The target is a VHS domain-containing protein from Rodentolepis nana.

Target sequence: MEICDALGETDEGPRDAIRAIRKRLTSSAGKDHISIWYTLILIEACLKNCGRRFQAQVANRDFLHDLIKVLLPKHNPPIQLQTKILYMIKVRFPIFF

Starting antibody (VH and VL, each numbered sequentially): VH: EVQLVESGGGLVQPGGSLRLSCAASGFTIGFDVIHWVRQAPGKGLEWVASILPLLEAKYYADSVKGRFTISADTSKNTAYLQMNSLRAEDTAVYYCAREGEDYYGGSDFALDYWGQGTLVTVSS VL: DIQMTQSPSSLSASVGDRVTITCRASQDINNFLAWYQQKPGKAPKLLIYSASNLQSGVPSRFSGSRSGTDFTLTISSLQPEDFATYYCQQRDFNSNIATFGQGTKVEIK

Backbone model:
């Protein structure tokens, strides 16, 4: 897990990774949903294998808002992406549900 | 244990209407996509419609658009297929099925649980 | 619309035979393909998801593979309980439509 080891070395690692992921989500919404799909799979893999500092960056209000923006009807998100995002919100932001 | 039980099938005249029910147990309808799939006697499987209940996202096969409406009532843990303007070619066993999700180690986009089916016969 | 061409439509085989069934998608569907088994009077049963992943509880003699838009279900040594009809199903990410192949009936020789 070379990515997880690099992310765990500093406070800036997880924050930089999340910033890059958020930029990809917002720039791809409505345009490249399969890229979003694999990005979310990568996030879940990192959450399972990386430390609590990465997990804290995902449990973040700004990240939640970006996920919800992907779901906006104007982007016409595939139903599979809708279920993926809903389950991620359910698990990572349980008070919302 | 996950279960889906269809009901509401029967004999109906052409142009008639029928409402099918798909009662779920062992999971809560809301986050999972529910499908209706039909099979005419001696024929293959044909996808009919799907719904993601929490977001009310609905999709239909071209053969049923404008005539069929998929819906769900999360308080009753039940999905429905309202079938109007029925035709002879709508005669089939109608299955409901759950689409698996991989978040909890499920079966990505495949229909992992199926009901027993309910027969709809459209005939004079 | 994505079309799924499943072949053969039927085949006859003996217990112990290696059986191969194919589906071809009319366009790229990634690995979003599933295989089902259906016995008469019963609902379909999921065998393979994501082209090659074996569903829990399915015997290891079943396997799936992908080469581009060609997908294959293989039964390495046919058993008496494997005589059934098999369907592939695509789940294209962008179309929100599920399409089944026409089916392959595997009969006892």
């Amino acid at each position: 897990m070379e990515i997880c080891d690099a992310l765990g070395e500093t406070d800036e690692g997880p924050r930089d990774a999340i910033r890059a992921i958020r930029k990809r989500l917002t720039s791809s919404a409505g345009k490249d949903h399969i890229s979003i799909w694999y990005t979310l799979i990568l996030i879940e893999a990192c959450l399972k294998n990386c430390g609590r500092r990465f997990q804290a960056q995902v449990a973040n209000r700004d990240f939640l808002h970006d996920l919800i923006k992907v779901l906006l009807p104007k982007h016409n998100p595939p139903i599979q992406l809708q279920t993926k995002i809903l389950y991620m919100i359910k698990v990572r932001f349980p008070i919302f549900f | 244990e996950v279960q889906l039980v269809e009901s509401g099938g029967g004999l109906v005249q052409p142009g008639g209407s029928l409402r099918l029910s798909c009662a779920a147990s062992g999971f809560t309808i809301g986050f999972d996509v529910i499908h209706w799939v039909r099979q005419a006697p001696g024929k293959g499987l044909e996808w009919v419609a799907s719904i993601l209940p929490l977001l009310e996202a609905k999709y239909y096969a071209d053969s049923v658009k404008g005539r069929f409406t998929i819906s769900a009532d999360t308080s009753k843990n039940t999905a429905y297929l309202q079938m109007n303007s029925l035709r002879a070619e709508d005669t089939a066993v109608y299955y409901c099925a759950r689409e698996g999700e991989d978040y909890y180690g499920g079966s990505d986009f495949a229909l992992d649980y199926w009901g027993q089916g309910t027969l709809v016969t459209v005939s004079s | 619309d994505i079309q799924m061409t499943q072949s053969p439509s039927s085949l006859s085989a003996s217990v112990g035979d290696r059986v191969t069934i194919t589906c071809r998608a009319s366009q790229d569907i990634n690995n979003f393909l599933a295989w089902y088994q259906q016995k008469p009077g019963k609902a379909p049963k999921l065998l393979i998801y994501s082209a090659s992943n074996l569903q829990s509880g399915v015997p290891s003699r079943f396997s799936g593979s992908r080469s581009g838009t060609d997908f294959t279900l293989t039964i390495s040594s046919l058993q008496p309980e494997d005589f059934a009809t098999y369907y592939c199903q695509q789940r294209d990410f962008n179309s929100n439509i599920a399409t089944f192949g026409q089916g392959t009936k595997v009969e006892i020789k």

All structures and effects described here come from computation, not from experiment.

## Candidate 1

Q: What happens with VH Tyr103 to Asn plus VL Asn96 to Val?

A: The pair is predicted to impair binding. Originally, VH Tyr103 hydrogen-bonds to target Glu44 and Arg92 and lies against Tyr87, Met88 and Val91, while VL Asn96 bonds to the target's Ile79 backbone. Asn has less reach than Tyr, and Val's side chain cannot hydrogen-bond, but the new complex is too uncertain to show what is lost.

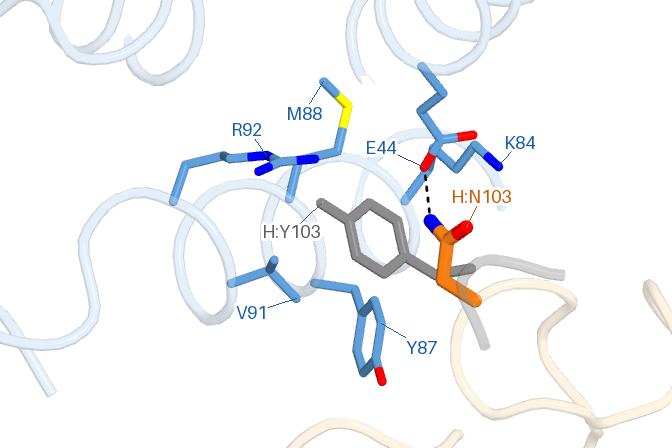
VH Tyr103 to Asn near target Glu44, Tyr87 and Arg92, with the old side chain gray, the new one orange and target residues blue. The close-ups each come from a single predicted structure, whose polar contacts are dashed; the text goes by what most predictions agree on, which may be fewer bonds.

## Candidate 2

Q: How do VH Tyr59 to Asp and VH Glu101 to Leu fare together?

A: They rank lower than the starting design, which remains the current lead. Tyr59 originally touches target Ile79, and Glu101 touches target Tyr87. The modelled complex is again unreliable, leaving the cause open.

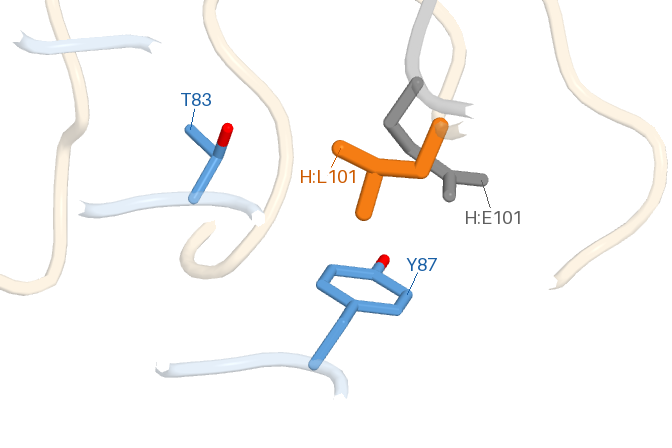
VH Glu101 to Leu, with target Thr83 and Tyr87.

## Candidate 3

Q: What does VH Ser50 to Phe do in CDR-H2?

A: Predicted affinity is essentially unchanged, and Ser stays. Phe rests against target Ile79, which Ser only grazes, but VH Tyr59 and VL Asn96 lose their packing there. The ring appears to trade one contact for others.

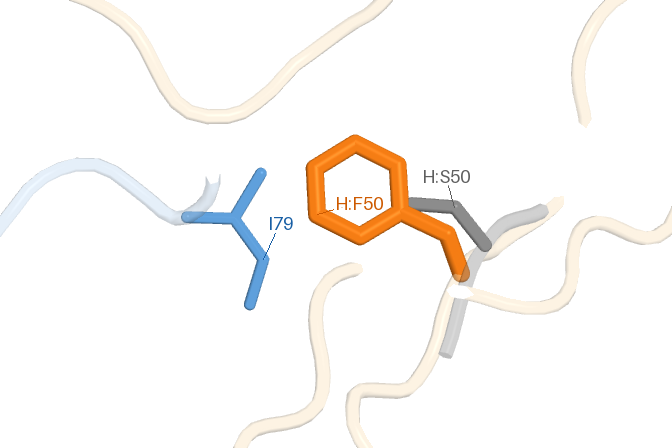
VH Ser50 to Phe beside target Ile79.

## Candidate 4

Q: What about VH Phe109 to His in CDR-H3?

A: It ranks about level and is not adopted. The more polar ring still meets target Trp37 and Gln80, and VH Glu101 gains a hydrogen bond to target Thr83 without evident benefit.

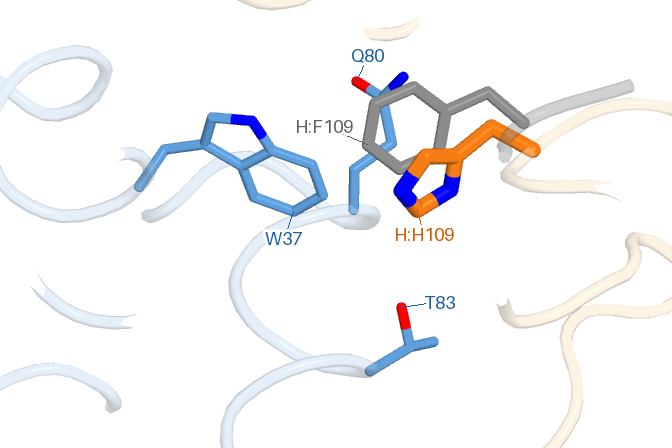
VH Phe109 to His, with target Trp37, Gln80 and Thr83.

## Candidate 5

Q: What follows from VL Arg91 to Trp in CDR-L3?

A: Predicted affinity increases greatly, making this the current lead. Arg touches only target Gln80, whereas Trp covers Ile79 too and hydrogen-bonds to Gln80. VH Glu99 also gains a bond to Gln80, and VH Asp108 reaches target Trp37, although VH Asp102 loses its salt bridge to target Lys84. A broad, rigid indole probably suits this partly nonpolar spot better than a flexible, charged chain.

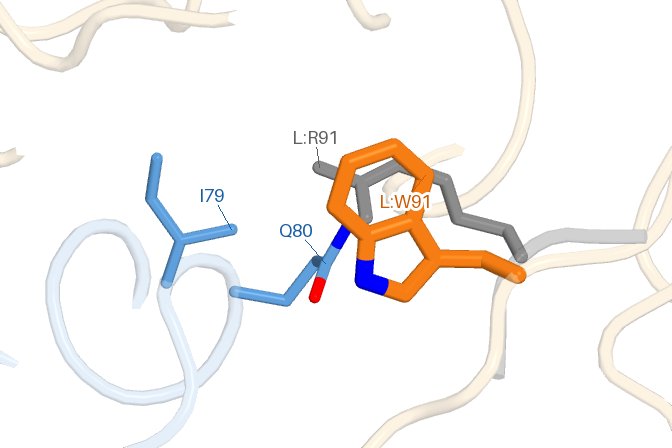
VL Arg91 to Trp beside target Ile79 and Gln80.

## Candidate 6

Q: How does VH Val33 to Ile combine with VH Glu99 to Asp?

A: The calculation favors the pair, and both enter the current lead. Ile33 extends Val's contact with target Ile79 to Gln80 and Thr83, while the shorter Asp99 keeps the hydrogen bond to Gln80. VL Trp91 gives up its own bond to that residue. A closer fit may explain the gain, but neither substitution can be credited separately.

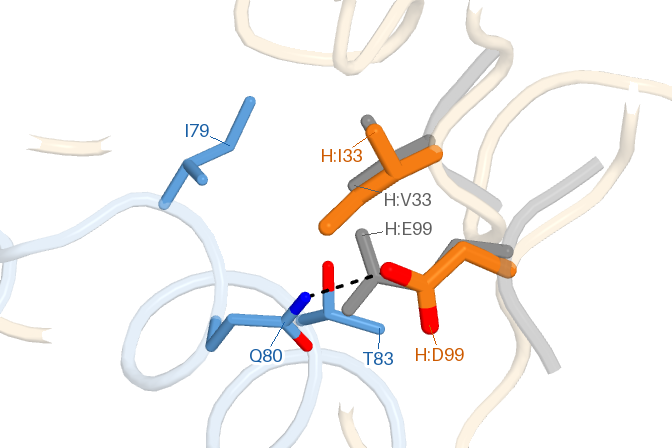
VH Val33 to Ile and VH Glu99 to Asp, with target Ile79, Gln80 and Thr83.

## Candidate 7

Q: What comes of VH Asp32 to Tyr with VL Asn30 to Tyr?

A: This candidate ranks lower and is dropped. VH Tyr32 retains Asp's hydrogen bond to target Tyr87, and VL Tyr30 makes firmer contact with target Ile34. However, VH Tyr103 loses target Glu44, and VH Tyr104 loses Tyr87 and Met88, suggesting that CDR-H3 is disturbed.

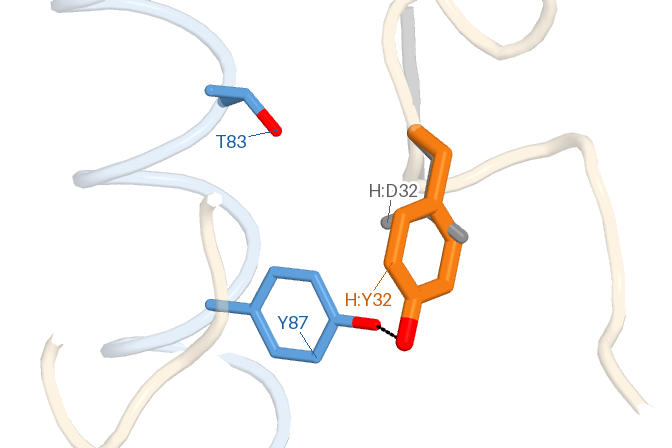
VH Asp32 to Tyr near target Thr83 and Tyr87.

## Candidate 8

Q: What is the effect of VH Tyr104 to Phe plus VL Asn96 to Tyr?

A: Predicted affinity decreases sharply, so neither is kept. VH Phe104 leaves target Tyr87 and Val91 for Leu40, Glu44 and Lys84, while still touching Met88. VL Tyr96 loses the bond to the target's Ile79 backbone and scarcely reaches that residue. Either the shifted ring or the missing bond could be responsible.

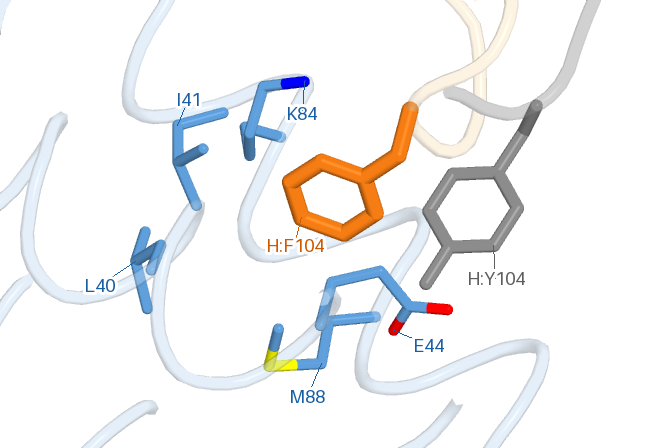
VH Tyr104 to Phe near target Leu40, Glu44, Lys84 and Met88, with the old binder overlaid on the new pose.

## Candidate 9

Q: How does VH Asp32 to Tyr behave alone?

A: The calculation disfavors it, and Asp stays. Tyr32 touches target Tyr87 without a hydrogen bond this time, and VH Glu101 loses its salt bridge to target Lys84. Both Tyr32 candidates separate VH Tyr104 from Tyr87, so crowding by the larger side chain is a plausible shared cause.

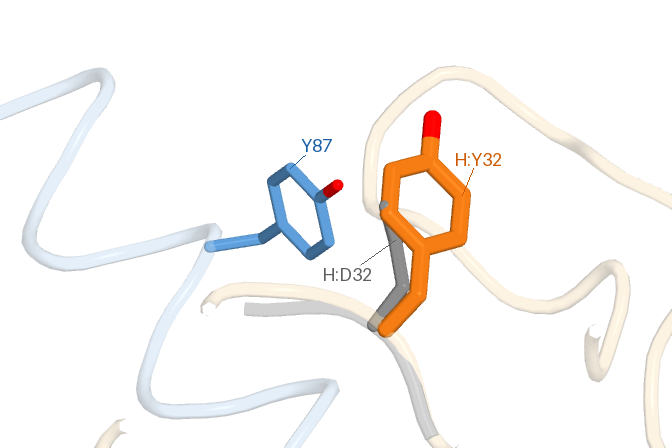
VH Asp32 to Tyr beside target Tyr87.

## Candidate 10

Q: Where do VH Tyr59 to Arg and VL Asn30 to Val rank?

A: They fall far below the current lead. VH Arg59 exchanges Tyr's contact with target Ile79 for a hydrogen bond to the Pro77 backbone, and VL Asn96 also loses its packing there. VL Val30 only brushes target Tyr38. Uncovering the nonpolar Ile79 may be costly, though the substitutions are not tested separately.

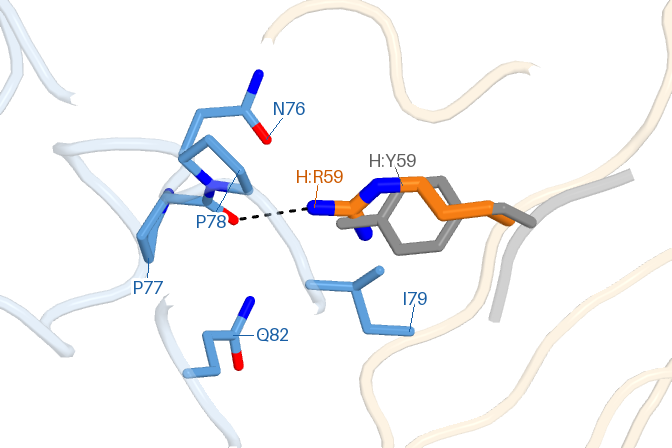
VH Tyr59 to Arg near target Pro77, Pro78 and Ile79.

## Candidate 11

Q: What does VL Asn30 to Tyr do alone?

A: It is neutral in the calculation and is not retained. Tyr settles against target Ile34 and Tyr38, which Asn hardly reaches, but this extra contact seems to add little. The result points to VH Tyr32 as the liability in candidate 7.

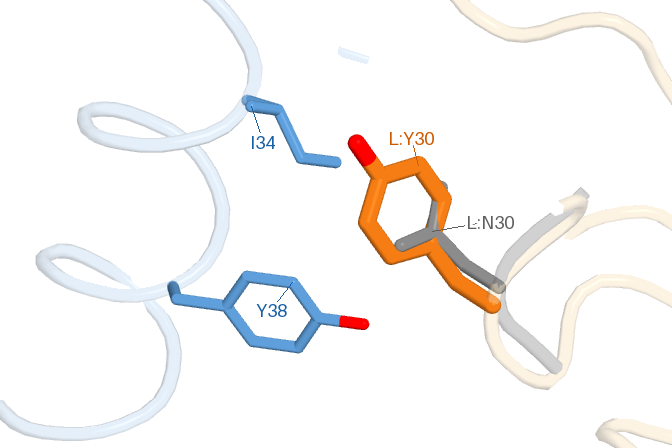
VL Asn30 to Tyr, with target Ile34 and Tyr38.

## Candidate 12

Q: And VH Ile29 to Phe in CDR-H1?

A: The ranking hardly moves, so Ile remains. Neither side chain consistently touches the target. VH Thr28 gains a hydrogen bond to target Lys90, while VH Tyr104 loses contact with target Met88.

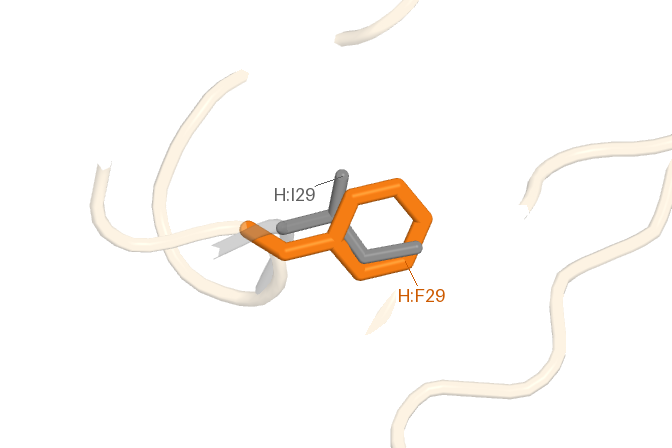
VH Ile29 to Phe, with no target residue near enough to draw.

## Candidate 13

Q: What results from VH Phe109 to Leu with VL Asn30 to Tyr?

A: Predicted binding stays about the same, as does the current lead. VH Leu109 preserves the contacts with target Trp37 and Gln80, and VL Tyr30 meets target Ile34, while other CDR-H3 contacts loosen. Position 109 evidently does not require an aromatic ring.

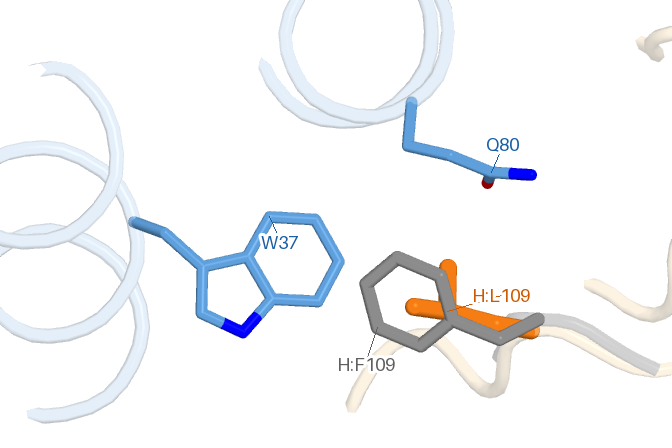
VH Phe109 to Leu beside target Trp37 and Gln80.

## Candidate 14

Q: How does VH Ile33 to Met compare?

A: It is predicted to impair binding severely and is discarded. Met still touches target Ile79 and Gln80 but misses Thr83. VH Glu101 also loses Thr83, and VH Tyr103 loses target Glu44. Val and Ile both branch close to the backbone, a compact shape that may fit here better than flexible Met.

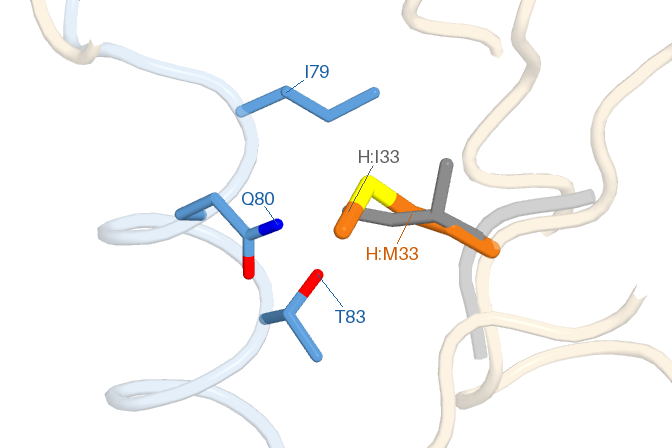
VH Ile33 to Met, with target Ile79, Gln80 and Thr83.

## Candidate 15

Q: What happens with VH Leu55 to Ile and VL Asn30 to Asp?

A: The pair is strongly disfavored by the calculation and is set aside. VH Ile55 keeps Leu's contacts with target Gln82 and Leu86, and VL Asp30 adds a hydrogen bond to target Tyr38. Nearby in CDR-H2, VH Leu54 loses target Phe97 and VH Ala57 loses target Ile79. Altered branching might shift that loop, but the contacts do not clearly explain so large a drop.

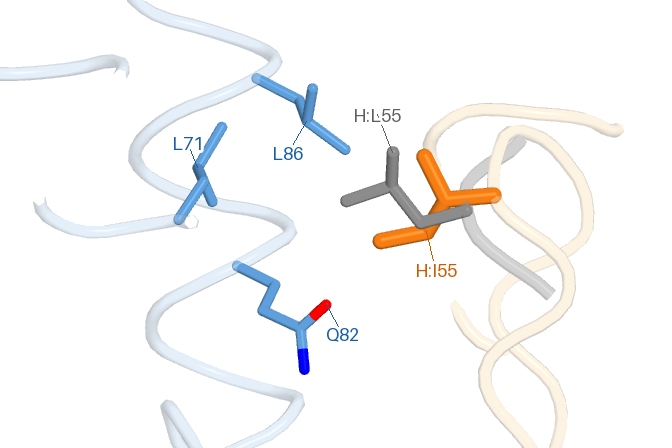
VH Leu55 to Ile near target Leu71, Gln82 and Leu86.

## Candidate 16

Q: What does VL Asn94 to Arg do in CDR-L3?

A: Predicted affinity decreases, and Asn is retained. Asn skims target His33 and Pro78, whereas Arg finds no lasting partner. These small contact changes leave the decline largely unexplained.

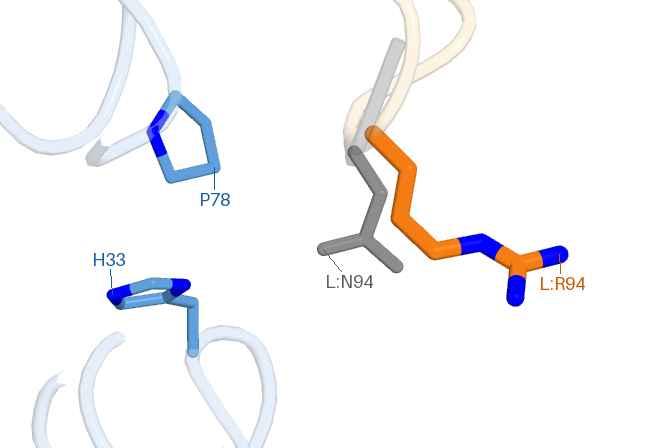
VL Asn94 to Arg near target His33 and Pro78.

## The final design

Candidate 6 is the best overall, carrying VL Arg91 to Trp, VH Val33 to Ile and VH Glu99 to Asp. It ranks far above the start, with moderate confidence in its predicted interface.

Final sequence: VH: EVQLVESGGGLVQPGGSLRLSCAASGFTIGFDIIHWVRQAPGKGLEWVASILPLLEAKYYADSVKGRFTISADTSKNTAYLQMNSLRAEDTAVYYCARDGEDYYGGSDFALDYWGQGTLVTVSS VL: DIQMTQSPSSLSASVGDRVTITCRASQDINNFLAWYQQKPGKAPKLLIYSASNLQSGVPSRFSGSRSGTDFTLTISSLQPEDFATYYCQQWDFNSNIATFGQGTKVEIK

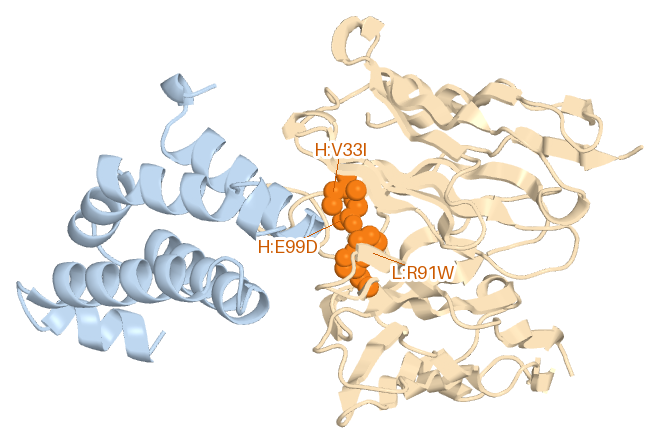
The final complex, with the target pale blue, the binder pale orange and side chains that differ from the start as orange spheres.

## What the target wants

The predictions favor close coverage of target Ile79, Gln80 and Thr83. That means a broad aromatic at VL 91 and a compact, branched hydrophobe at VH 33, accompanied by Asp at VH 99 bonding to Gln80. VH Tyr59 flanks Ile79, and VL Asn96 bonds to its backbone.

Further along that helix, target Leu86 takes nonpolar contacts from VH Phe31, Leu52, Leu54 and Leu55. Target Tyr87 pairs with the small, polar VH Asp32 and the ring of VH Tyr104, while target Lys84 pairs with the acidic VH Glu101. VL Phe93 and VH 109 cover target Trp37, with Phe, His or Leu tolerated at 109.

Extra bulk at VH 29, VH 50 or VL 30 brings no predicted gain. The calculations argue against Tyr at VH 32, Met at VH 33 and Arg at VL 94. They also suggest caution in replacing VH Leu55, Tyr59, Glu101, Tyr103, Tyr104 or VL Asn96, although that evidence comes only from paired substitutions.